# Designing a minibinder for an HTH bat-type domain protein

An arginine on one of the target's helices reaches across to aspartates on the starting binder, with a hydrophobic patch beside it. The target is an HTH bat-type domain-containing protein from the TACK group, possibly just one domain of it, and the binder has 73 residues. The structures here are models, so read every effect on binding as a prediction.

Target: MIEALLNIRIPELWVTPVTEEFDVEVSCQIGGYSTKAGWGSVTMKGEDGILDLAINKIRDHPSVGGVTVKARQPGSITFIVDVVKCRACEVLMKAKAFMVFPVSIHNGRMKWLLITDNNPTVGKIFDDLEKCSCNVRIERVTSFGGKGILTERQEELIRVALSSGFFDFPRKIGTIELARKLGISVSTLSEVLRATQRRIFAEYLHS

Starting binder: GIEEVKKQLEEAAEEFVKENIPYIPMNLILYQLPKAVAAADVLDANGVPEEDKGELADFGMDKYDEVLAEALS

Modelled complex:
């Protein structure tokens, strides 16, 4: 498995003009769907007067369906944003990749930390994002296994599951056939999947 | 029995999607891996014997996909 750090500017997404025009730092966790493009939990930091201006710019942005403020503190606002249109987000949703959150945005540029099965997958994501008029730079590509996050067995299992379509929507392989391919019982498959989830979440989902 | 376990898998799928549809991650691994683990947890809680685990795991996985597809349509 591969860990890839992408630096991306998405012209059609609200984060771009907001972080370019206002002196704010944005950190978000991209969630699921309410309008087929996605939504996120966002923390924005800056001077309070600037935060007020920035939030109004976000509400008015064409990519935004709605904003729900969840918390406000001096120098910080936390909110849910509903994104109604984002082709780059759709590329990521269809990709065979795991994104590490939170995503940091500064001066119009986002850092996407992706875990993928191989280098060709990173190349396809890159190409598809460029087709969406995004400016994309690959800052680093390293072996995920070199970090010691997963055991060699866990990494092999996830690699086979990914390549066989176990994580596809719709699924291309069932639990019985995946266990057979790996030469393990269904119980063992379930135990390894559970341990793998725990290790990935412990490493990447701290907050 | 098997029919009670299937009912629990259906109820778990409905609740998971209902509670998480505003927040379901866009990442396939983040969605698919928790889905597989959640199905396994229902089977373990019911003491499902090894010979039935594969069929019931796949039933649960298919139910999750079915409920999600309906919610996204």
């Amino acid at each position: 498995m591969i860990e890839a750090l992408l630096n991306i500017r998405i012209p059609e997404l609200w984060v771009t003009p907001v972080t370019e025009e206002f002196d704010v730092e944005v950190s978000c966790q991209i969630g699921g769907y309410s309008t087929k493009a996605g939504w996120g939990s966002v923390t924005m930091k800056g001077e309070d007067g600037i935060l007020d201006l920035a939030i109004n710019k976000i509400r008015d942005h064409p990519s935004v369906g709605g904003v729900t403020v969840k918390a406000r503190q001096p120098g910080s606002i936390t909110f849910i944003v509903d994104v109604v249109k984002c082709r780059a987000c759709e590329v990521l949703m269809k990709a065979k990749a795991f994104m590490v959150f939170p995503v940091s945005i500064h001066n119009g540029r986002m850092k996407w930390l992706l875990i993928t099965d191989n280098n060709p997958t990173v190349g396809k994501i890159f190409d598809d994002l460029e087709k969406c008029s995004c400016n994309v730079r690959i800052e680093r590509v390293t072996s995920f296994g070199g970090k010691g996050i997963l055991t060699e067995r866990q990494e092999e299992l996830i690699r086979v599951a990914l390549s066989s379509g176990f994580f596809d929507f719709p699924r291309k392989i069932g639990t019985i056939e995946l266990a057979r391919k790996l030469g393990i019982s269904v119980s063992t498959l379930s135990e390894v999947l559970r341990a793998t989830q725990r290790r990935i979440f412990a490493e990447y989902l701290h907050s | 029995g098997i029919e009670e376990v299937k009912k629990q898998l259906e109820e778990a799928a409905e609740e998971f999607v209902k509670e998480n549809i505003p927040y379901i991650p866009m990442n396939l691994i983040l969605y698919q891996l928790p889905k597989a683990v959640a199905a396994a947890d229902v089977l373990d809680a019911n003491g499902v014997p090894e010979e039935d685990k594969g069929e019931l795991a796949d039933f649960g996985m298919d139910k999750y996909d079915e409920v999600l597809a309906e919610a996204l349509s």

Each round alters the template, the best design so far. Substituted residues belong to the binder, and their contact partners to the target.

## Round 1

What does Ile29→Val + Asp58→Ser + Leu72→Val do? Ile29, in helix 2, rests on Phe98. In helix 3, Asp58 forms a salt bridge with Arg171 and hydrogen-bonds to Thr175, while Leu72 has no stable partner.

Prediction: The modelled interface deteriorates, and the template stays. No reliable pose emerges, perhaps because serine cannot replace the aspartate's charge.

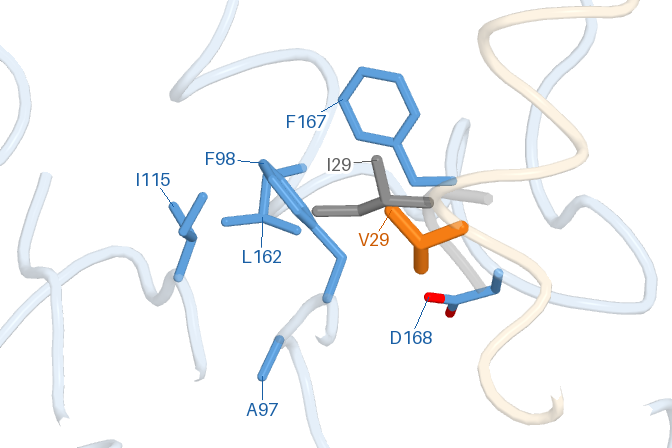
Ile29→Val near target Phe98, Leu162 and Phe167, with the old side chain gray, the new one orange and target residues blue. These views use one predicted model apiece and draw its polar contacts as dashes; the description keeps to bonds found in a majority of the models.

## Round 2

How does Met26→Arg + Ala40→Asn + Lys53→Leu fare? Met26, in helix 1, lies against Met93. Ala40, in helix 2, grazes Ser190 and Arg194. Lys53, in helix 3, contacts Val186 and hydrogen-bonds to Ser187.

Prediction: The set is computed to be unfavorable and is dropped. The binder's placement is uncertain; a charge against Met93 or the loss of lysine's hydrogen bond could be responsible.

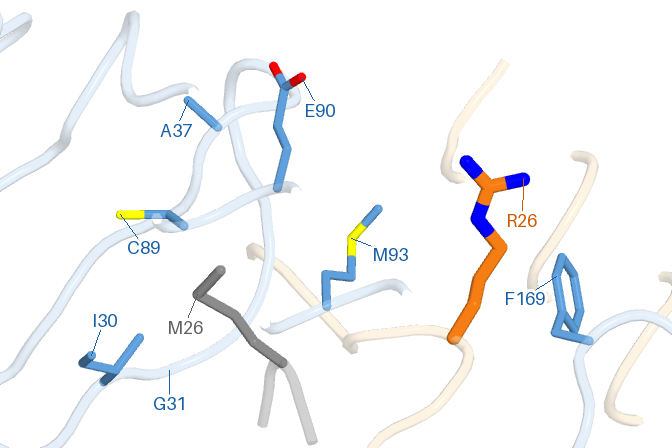
Met26→Arg near target Ile30, Cys89 and Met93, with the variant laid onto the earlier pose.

## Round 3

What about Ala40→Phe alone? The alanine's methyl group only skims Ser190 and Arg194.

Prediction: Predicted affinity increases greatly, making this the template. Phe40 packs against Val186, Ser190 and Leu193, probably burying surface that alanine cannot reach. That apparently outweighs lost contacts elsewhere, including binder Ala36 with Phe166.

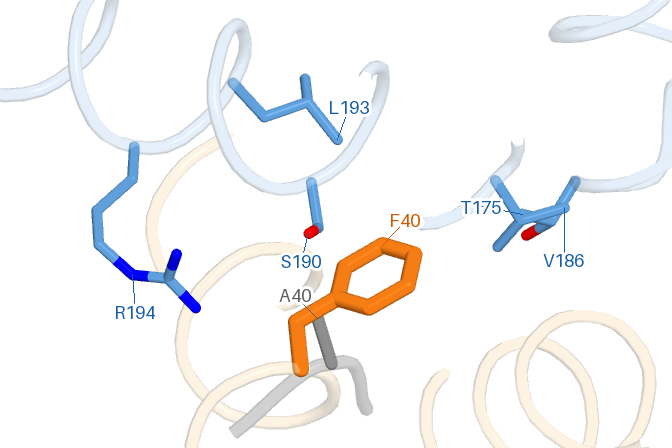
Ala40→Phe beside target Val186, Ser190 and Leu193.

## Round 4

Does Glu55→Asp matter? This helix 3 glutamate brushes Ile176.

Prediction: Predicted binding is essentially unchanged, so the template stands. Aspartate keeps the charge and the marginal contact, suggesting that length matters little here.

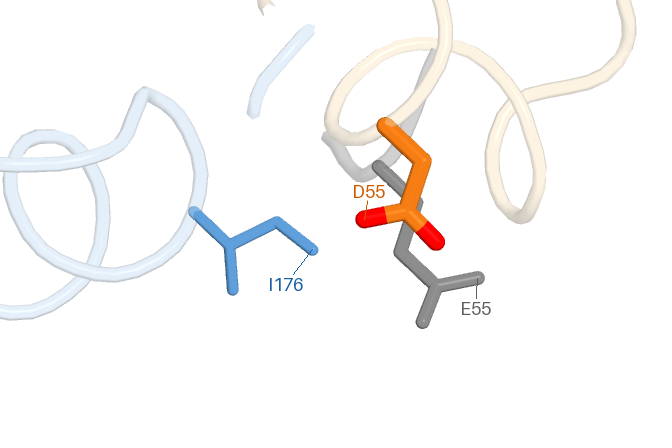
Glu55→Asp near target Ile176.

## Round 5

What follows from Tyr23→Thr + Val37→Thr + Asp58→His? Tyr23, in helix 1, touches Ile30 and Ser41. Val37, in helix 2, nestles against Leu193, Arg194 and Gln197. Asp58 holds Arg171 and Thr175.

Prediction: Predicted affinity decreases sharply, and the variant is discarded. It has no dependable pose. Removing a ring, making a packed position polar and giving up a salt bridge may each contribute.

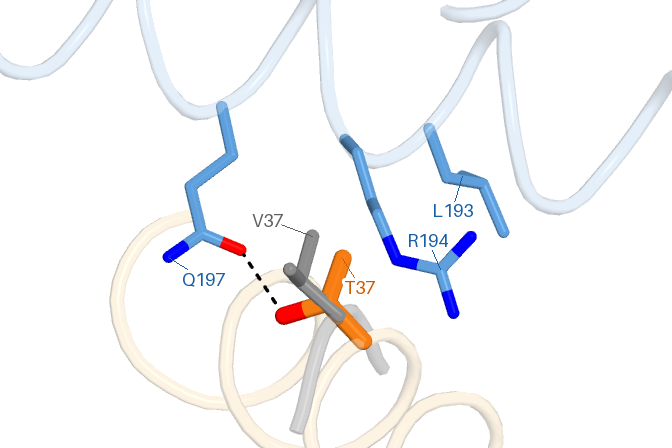
Val37→Thr beside target Leu193, Arg194 and Gln197.

## Round 6

How does the target receive Tyr23→Phe + Pro34→Gln + Ala69→Glu? Tyr23 still meets Ile30 and Ser41. Pro34, in helix 2, leans on Phe201, and Ala69, in helix 3, grazes Phe169.

Prediction: The modelled interface improves, and all three carry forward. Phe23 adds Trp39 and Ile80, while Gln34 and Glu69 make only faint contact. The pose shifts, and binder Ile24 and Met26 form backbone hydrogen bonds with Gly32 and Gly31. A ring without a hydroxyl may suit these greasy neighbors, though no substitution is isolated.

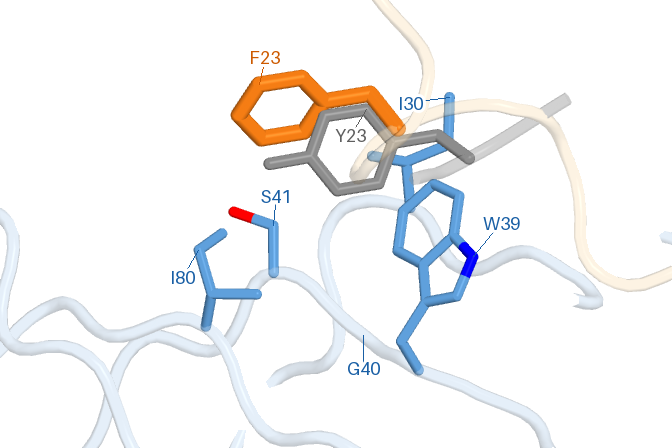
Tyr23→Phe among target Ile30, Trp39, Ser41 and Ile80.

## Round 7

What happens with Ile29→His + Lys35→Met + Asp65→Tyr + Leu68→Met? Ile29 sits among Lys96, Ala97, Phe98, Leu162 and Phe167. Lys35, in helix 2, is near the like-charged Arg171. In helix 3, Asp65 touches Phe169 and Leu68 lacks a consistent partner.

Prediction: Predicted binding is improved, giving a new template. His29 keeps most of the packing and hydrogen-bonds to Asp168 and the Ala95 backbone. Tyr65 and Met68 both meet Phe169. Met35 makes no lasting contact but plausibly relieves repulsion. Together these appear to offset losing the backbone bonds to Gly31 and Gly32.

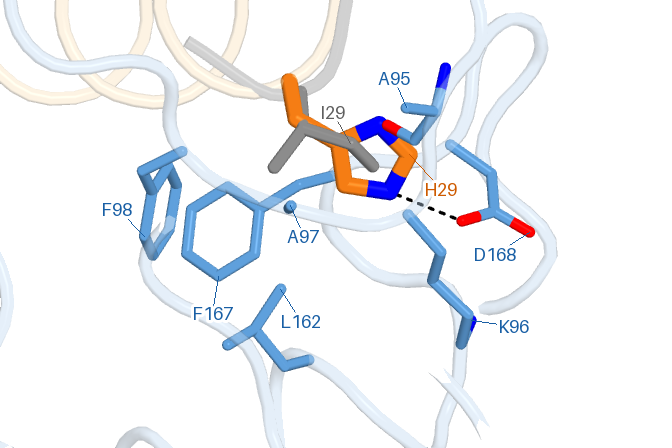
Ile29→His among target Ala95, Phe98, Phe167 and Asp168.

## Round 8

Where does Pro25→Trp + Gln32→Met + Gly54→Asn lead? Pro25, in helix 1, contacts Cys28, Phe101 and Val103. Gln32, in helix 2, lies on Phe167 and hydrogen-bonds to the Asp168 backbone. Gly54, in helix 3, skims Thr175, Ile176 and Val186.

Prediction: The combination is computed to be strongly unfavorable and is set aside. Trp25 moves to Gly31, Gly32 and Tyr33, Met32 touches Phe167 and Arg171, and Asn54 meets Ile176. Losing proline's hydrophobic seat may hurt, but the contacts do not explain so large a drop.

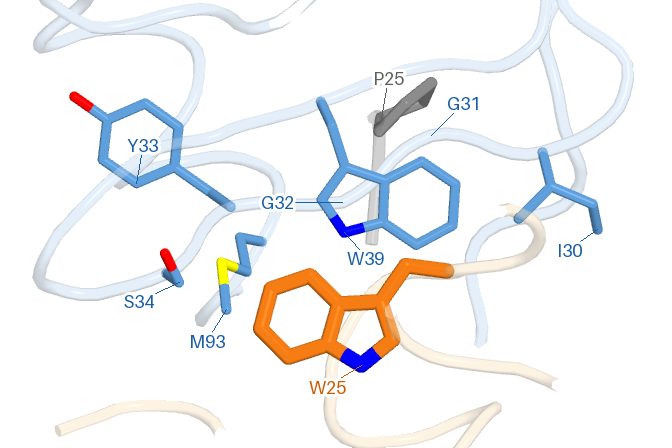
Pro25→Trp near target Gly31, Gly32 and Tyr33, with the old binder laid onto the new pose.

## Round 9

What is the effect of Glu19→Phe + Val37→Phe + Phe40→Leu? Glu19, in helix 1, brushes Gly38 and Trp39. Val37 and Phe40 share Leu193, with Phe40 also covering Val186 and Ser190.

Prediction: The modelled interface deteriorates badly, leaving the template in place. The binder finds no convincing position. A ring may crowd position 37, and leucine may underfill position 40.

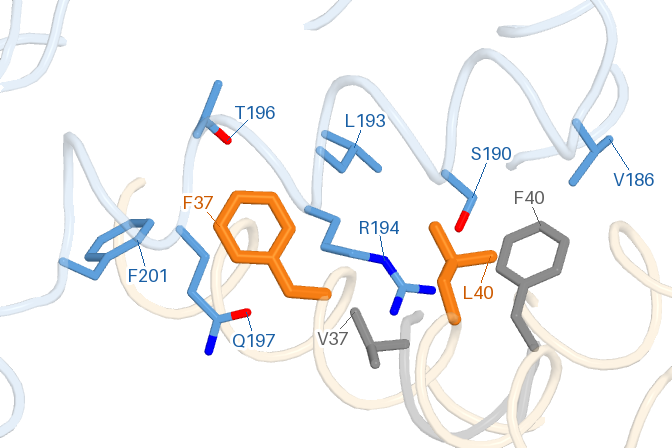
Val37→Phe + Phe40→Leu beside target Val186, Leu193, Arg194 and Gln197.

## Round 10

And Asn20→Lys? This helix 1 asparagine hydrogen-bonds to the Gly32 backbone.

Prediction: Predicted affinity stays about level, and Asn20 is retained. Lysine gives up the bond and only grazes Trp39 and Ile80, so that bond probably contributes little.

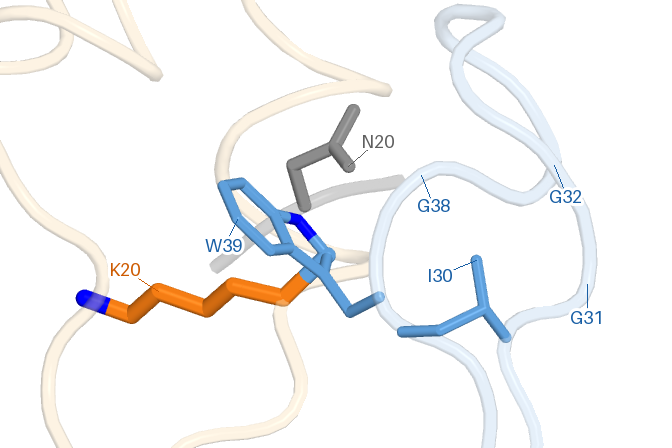
Asn20→Lys near target Gly32 and Trp39.

## Round 11

What comes of Ile24→Tyr + Met26→Phe + Asp41→Asn + Met68→Lys? In helix 1, Ile24 touches Val83 and Met26 touches Met93. Asp41, in helix 2, pairs with Arg194, and Met68 rests on Phe169.

Prediction: Predicted binding is reduced, so none is kept. Tyr24 has no stable partner and Phe26 merely brushes Phe101, while Lys68 still reaches Phe169. Asn41 turns a salt bridge into a hydrogen bond. Poorer packing and the lost charge pair are both plausible causes.

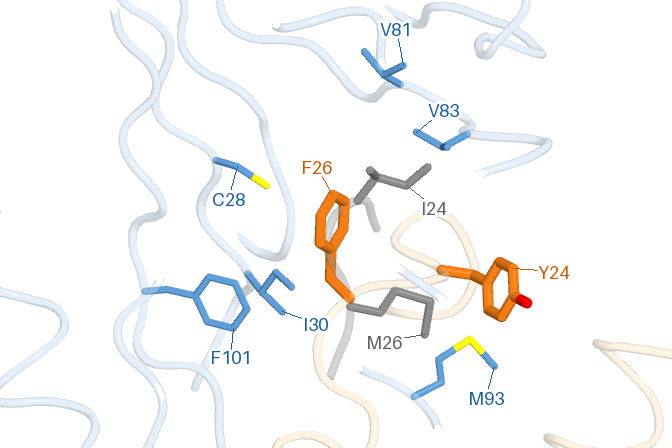
Ile24→Tyr + Met26→Phe near target Val83, Met93 and Phe101.

## Round 12

How does Gln32→Ala + Asp44→Glu + Lys63→Tyr compare? Gln32 contacts Phe167 and the Asp168 backbone. Asp44, in helix 2, pairs with Arg194, and Lys63, in helix 3, has no regular partner.

Prediction: The set is computed to be favorable and becomes the template. Ala32 keeps Phe167, Glu44 keeps the salt bridge, and Tyr63 stays clear of the target. The pose shifts, with binder Pro22 hydrogen-bonding through its backbone to Gly32 and Trp39. This reseating may explain the gain, which no single side chain clearly accounts for.

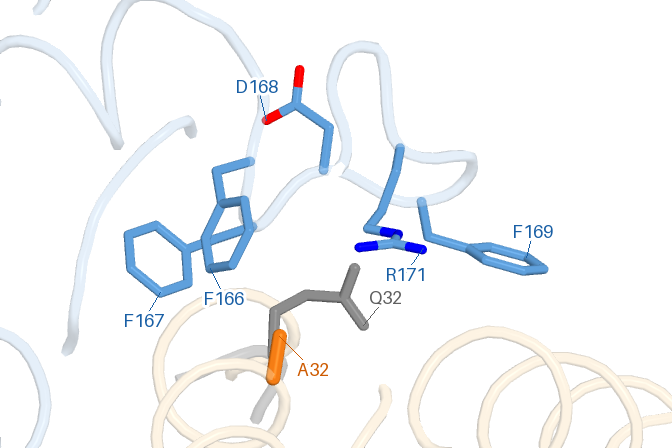
Gln32→Ala beside target Phe167 and Asp168.

## Round 13

What does Phe23→Tyr + Gly54→Ala + Leu72→Met bring? Phe23 lies against Gln29 and Trp39, Gly54 skims Thr175, Ile176 and Val186, and Leu72 touches Tyr33.

Prediction: Predicted affinity decreases, and the template holds. Tyr23 meets Trp39, Gly40 and Ile80, Ala54 presses on the residues glycine skimmed, and Met72 switches to Phe169. Binder Pro22 loses its hydrogen bonds, which may cost more than the new packing returns.

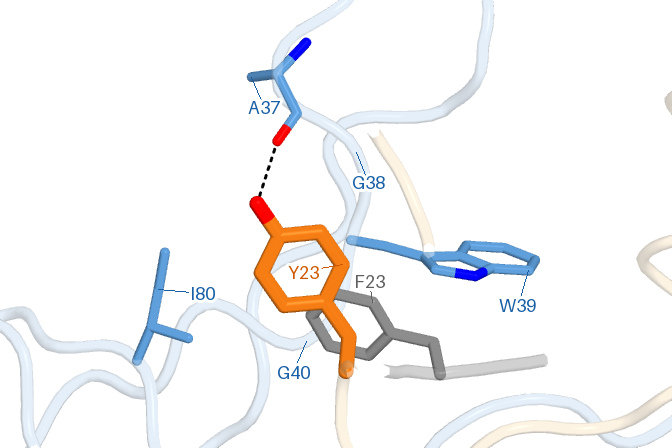
Phe23→Tyr near target Trp39, Gly40 and Ile80, with the old binder laid onto the new pose.

## Round 14

What if the only substitution is Met26→Gln? The methionine now sits among Ile30, Gly31, Met93 and Trp112.

Prediction: The modelled interface deteriorates, so Met26 stays. Glutamine makes only glancing contact with Met93, Met99 and Phe101. Its length is similar, but its polar amide probably suits this hydrophobic niche poorly.

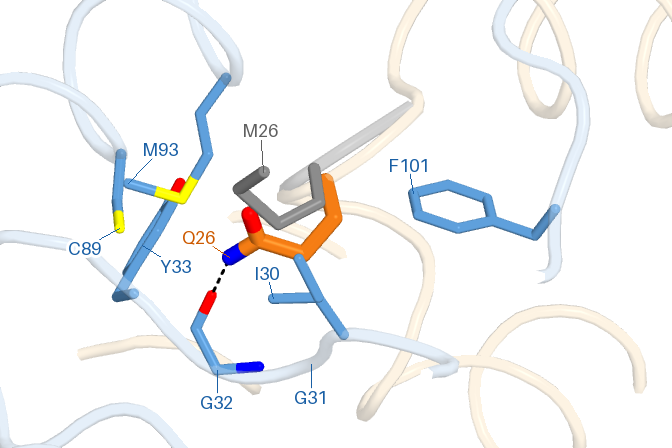
Met26→Gln near target Ile30, Met93 and Phe101.

## Round 15

What results from His29→Ile + Phe40→Ala + Tyr65→Asp, all starting residues? His29 packs around Phe98 and hydrogen-bonds to Asp168. Phe40 covers Val186, Ser190 and Leu193. Tyr65 contacts Phe169, Arg171 and the Asp168 backbone.

Prediction: Predicted binding is reduced, and the reversions are dropped. The pose shifts. Ile29 packs similarly without the hydrogen bond, Asp65 gains a salt bridge with Arg171, and Ala40 keeps only a backbone bond to Arg194. Given round 3, the missing ring at position 40 likely contributes.

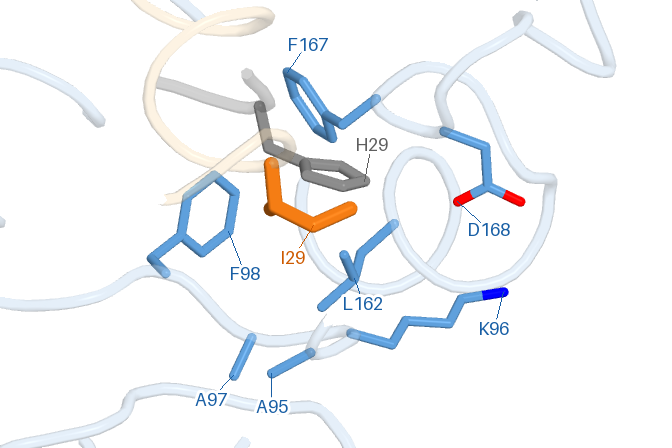
His29→Ile among target Phe98, Phe167 and Asp168.

## What this target wants

The best design comes from round 12. Its modelled interface is confident, and its predicted binding is greatly improved over the start.

Final binder: GIEEVKKQLEEAAEEFVKENIPFIPMNLHLYALQMAVAAFDVLEANGVPEEDKGELADFGMDYYYEVMEEALS

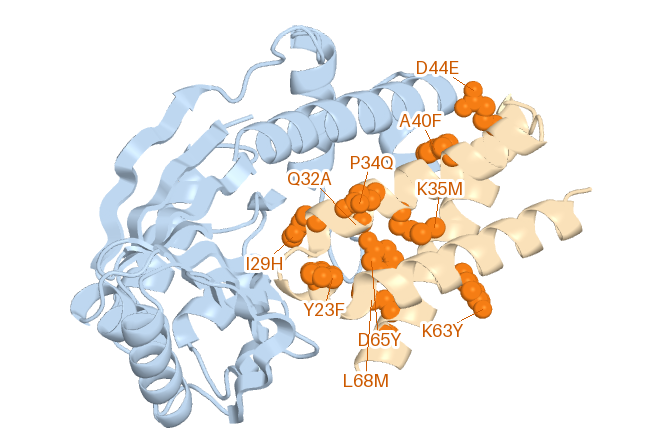
The final complex, with the target pale blue, the binder pale orange and side chains that differ from the start as orange spheres.

Single substitutions give the clearest lessons. The predictions favor an aromatic ring at binder position 40, over target Val186, Ser190 and Leu193, and a flexible hydrophobic methionine at 26, beside target Met93 and Trp112.

With less certainty, they favor binder Phe23 against Trp39, a compact nonpolar Val37 against Leu193, and His29 combining packing on Phe98 with a hydrogen bond to Asp168. Binder Tyr65 and Met68 cover Phe169, while the unvaried Leu30 and Leu33 pack against Phe98. Acids at binder 41 and 44 pair with target Arg194, and those at 58 and 62 with Arg171.

The predictions argue against shrinking position 40 or making 26 polar. More tentatively, they disfavor polar or bulky residues at 37, replacing Pro25 or Gly54, and removing the acids at 41 and 58.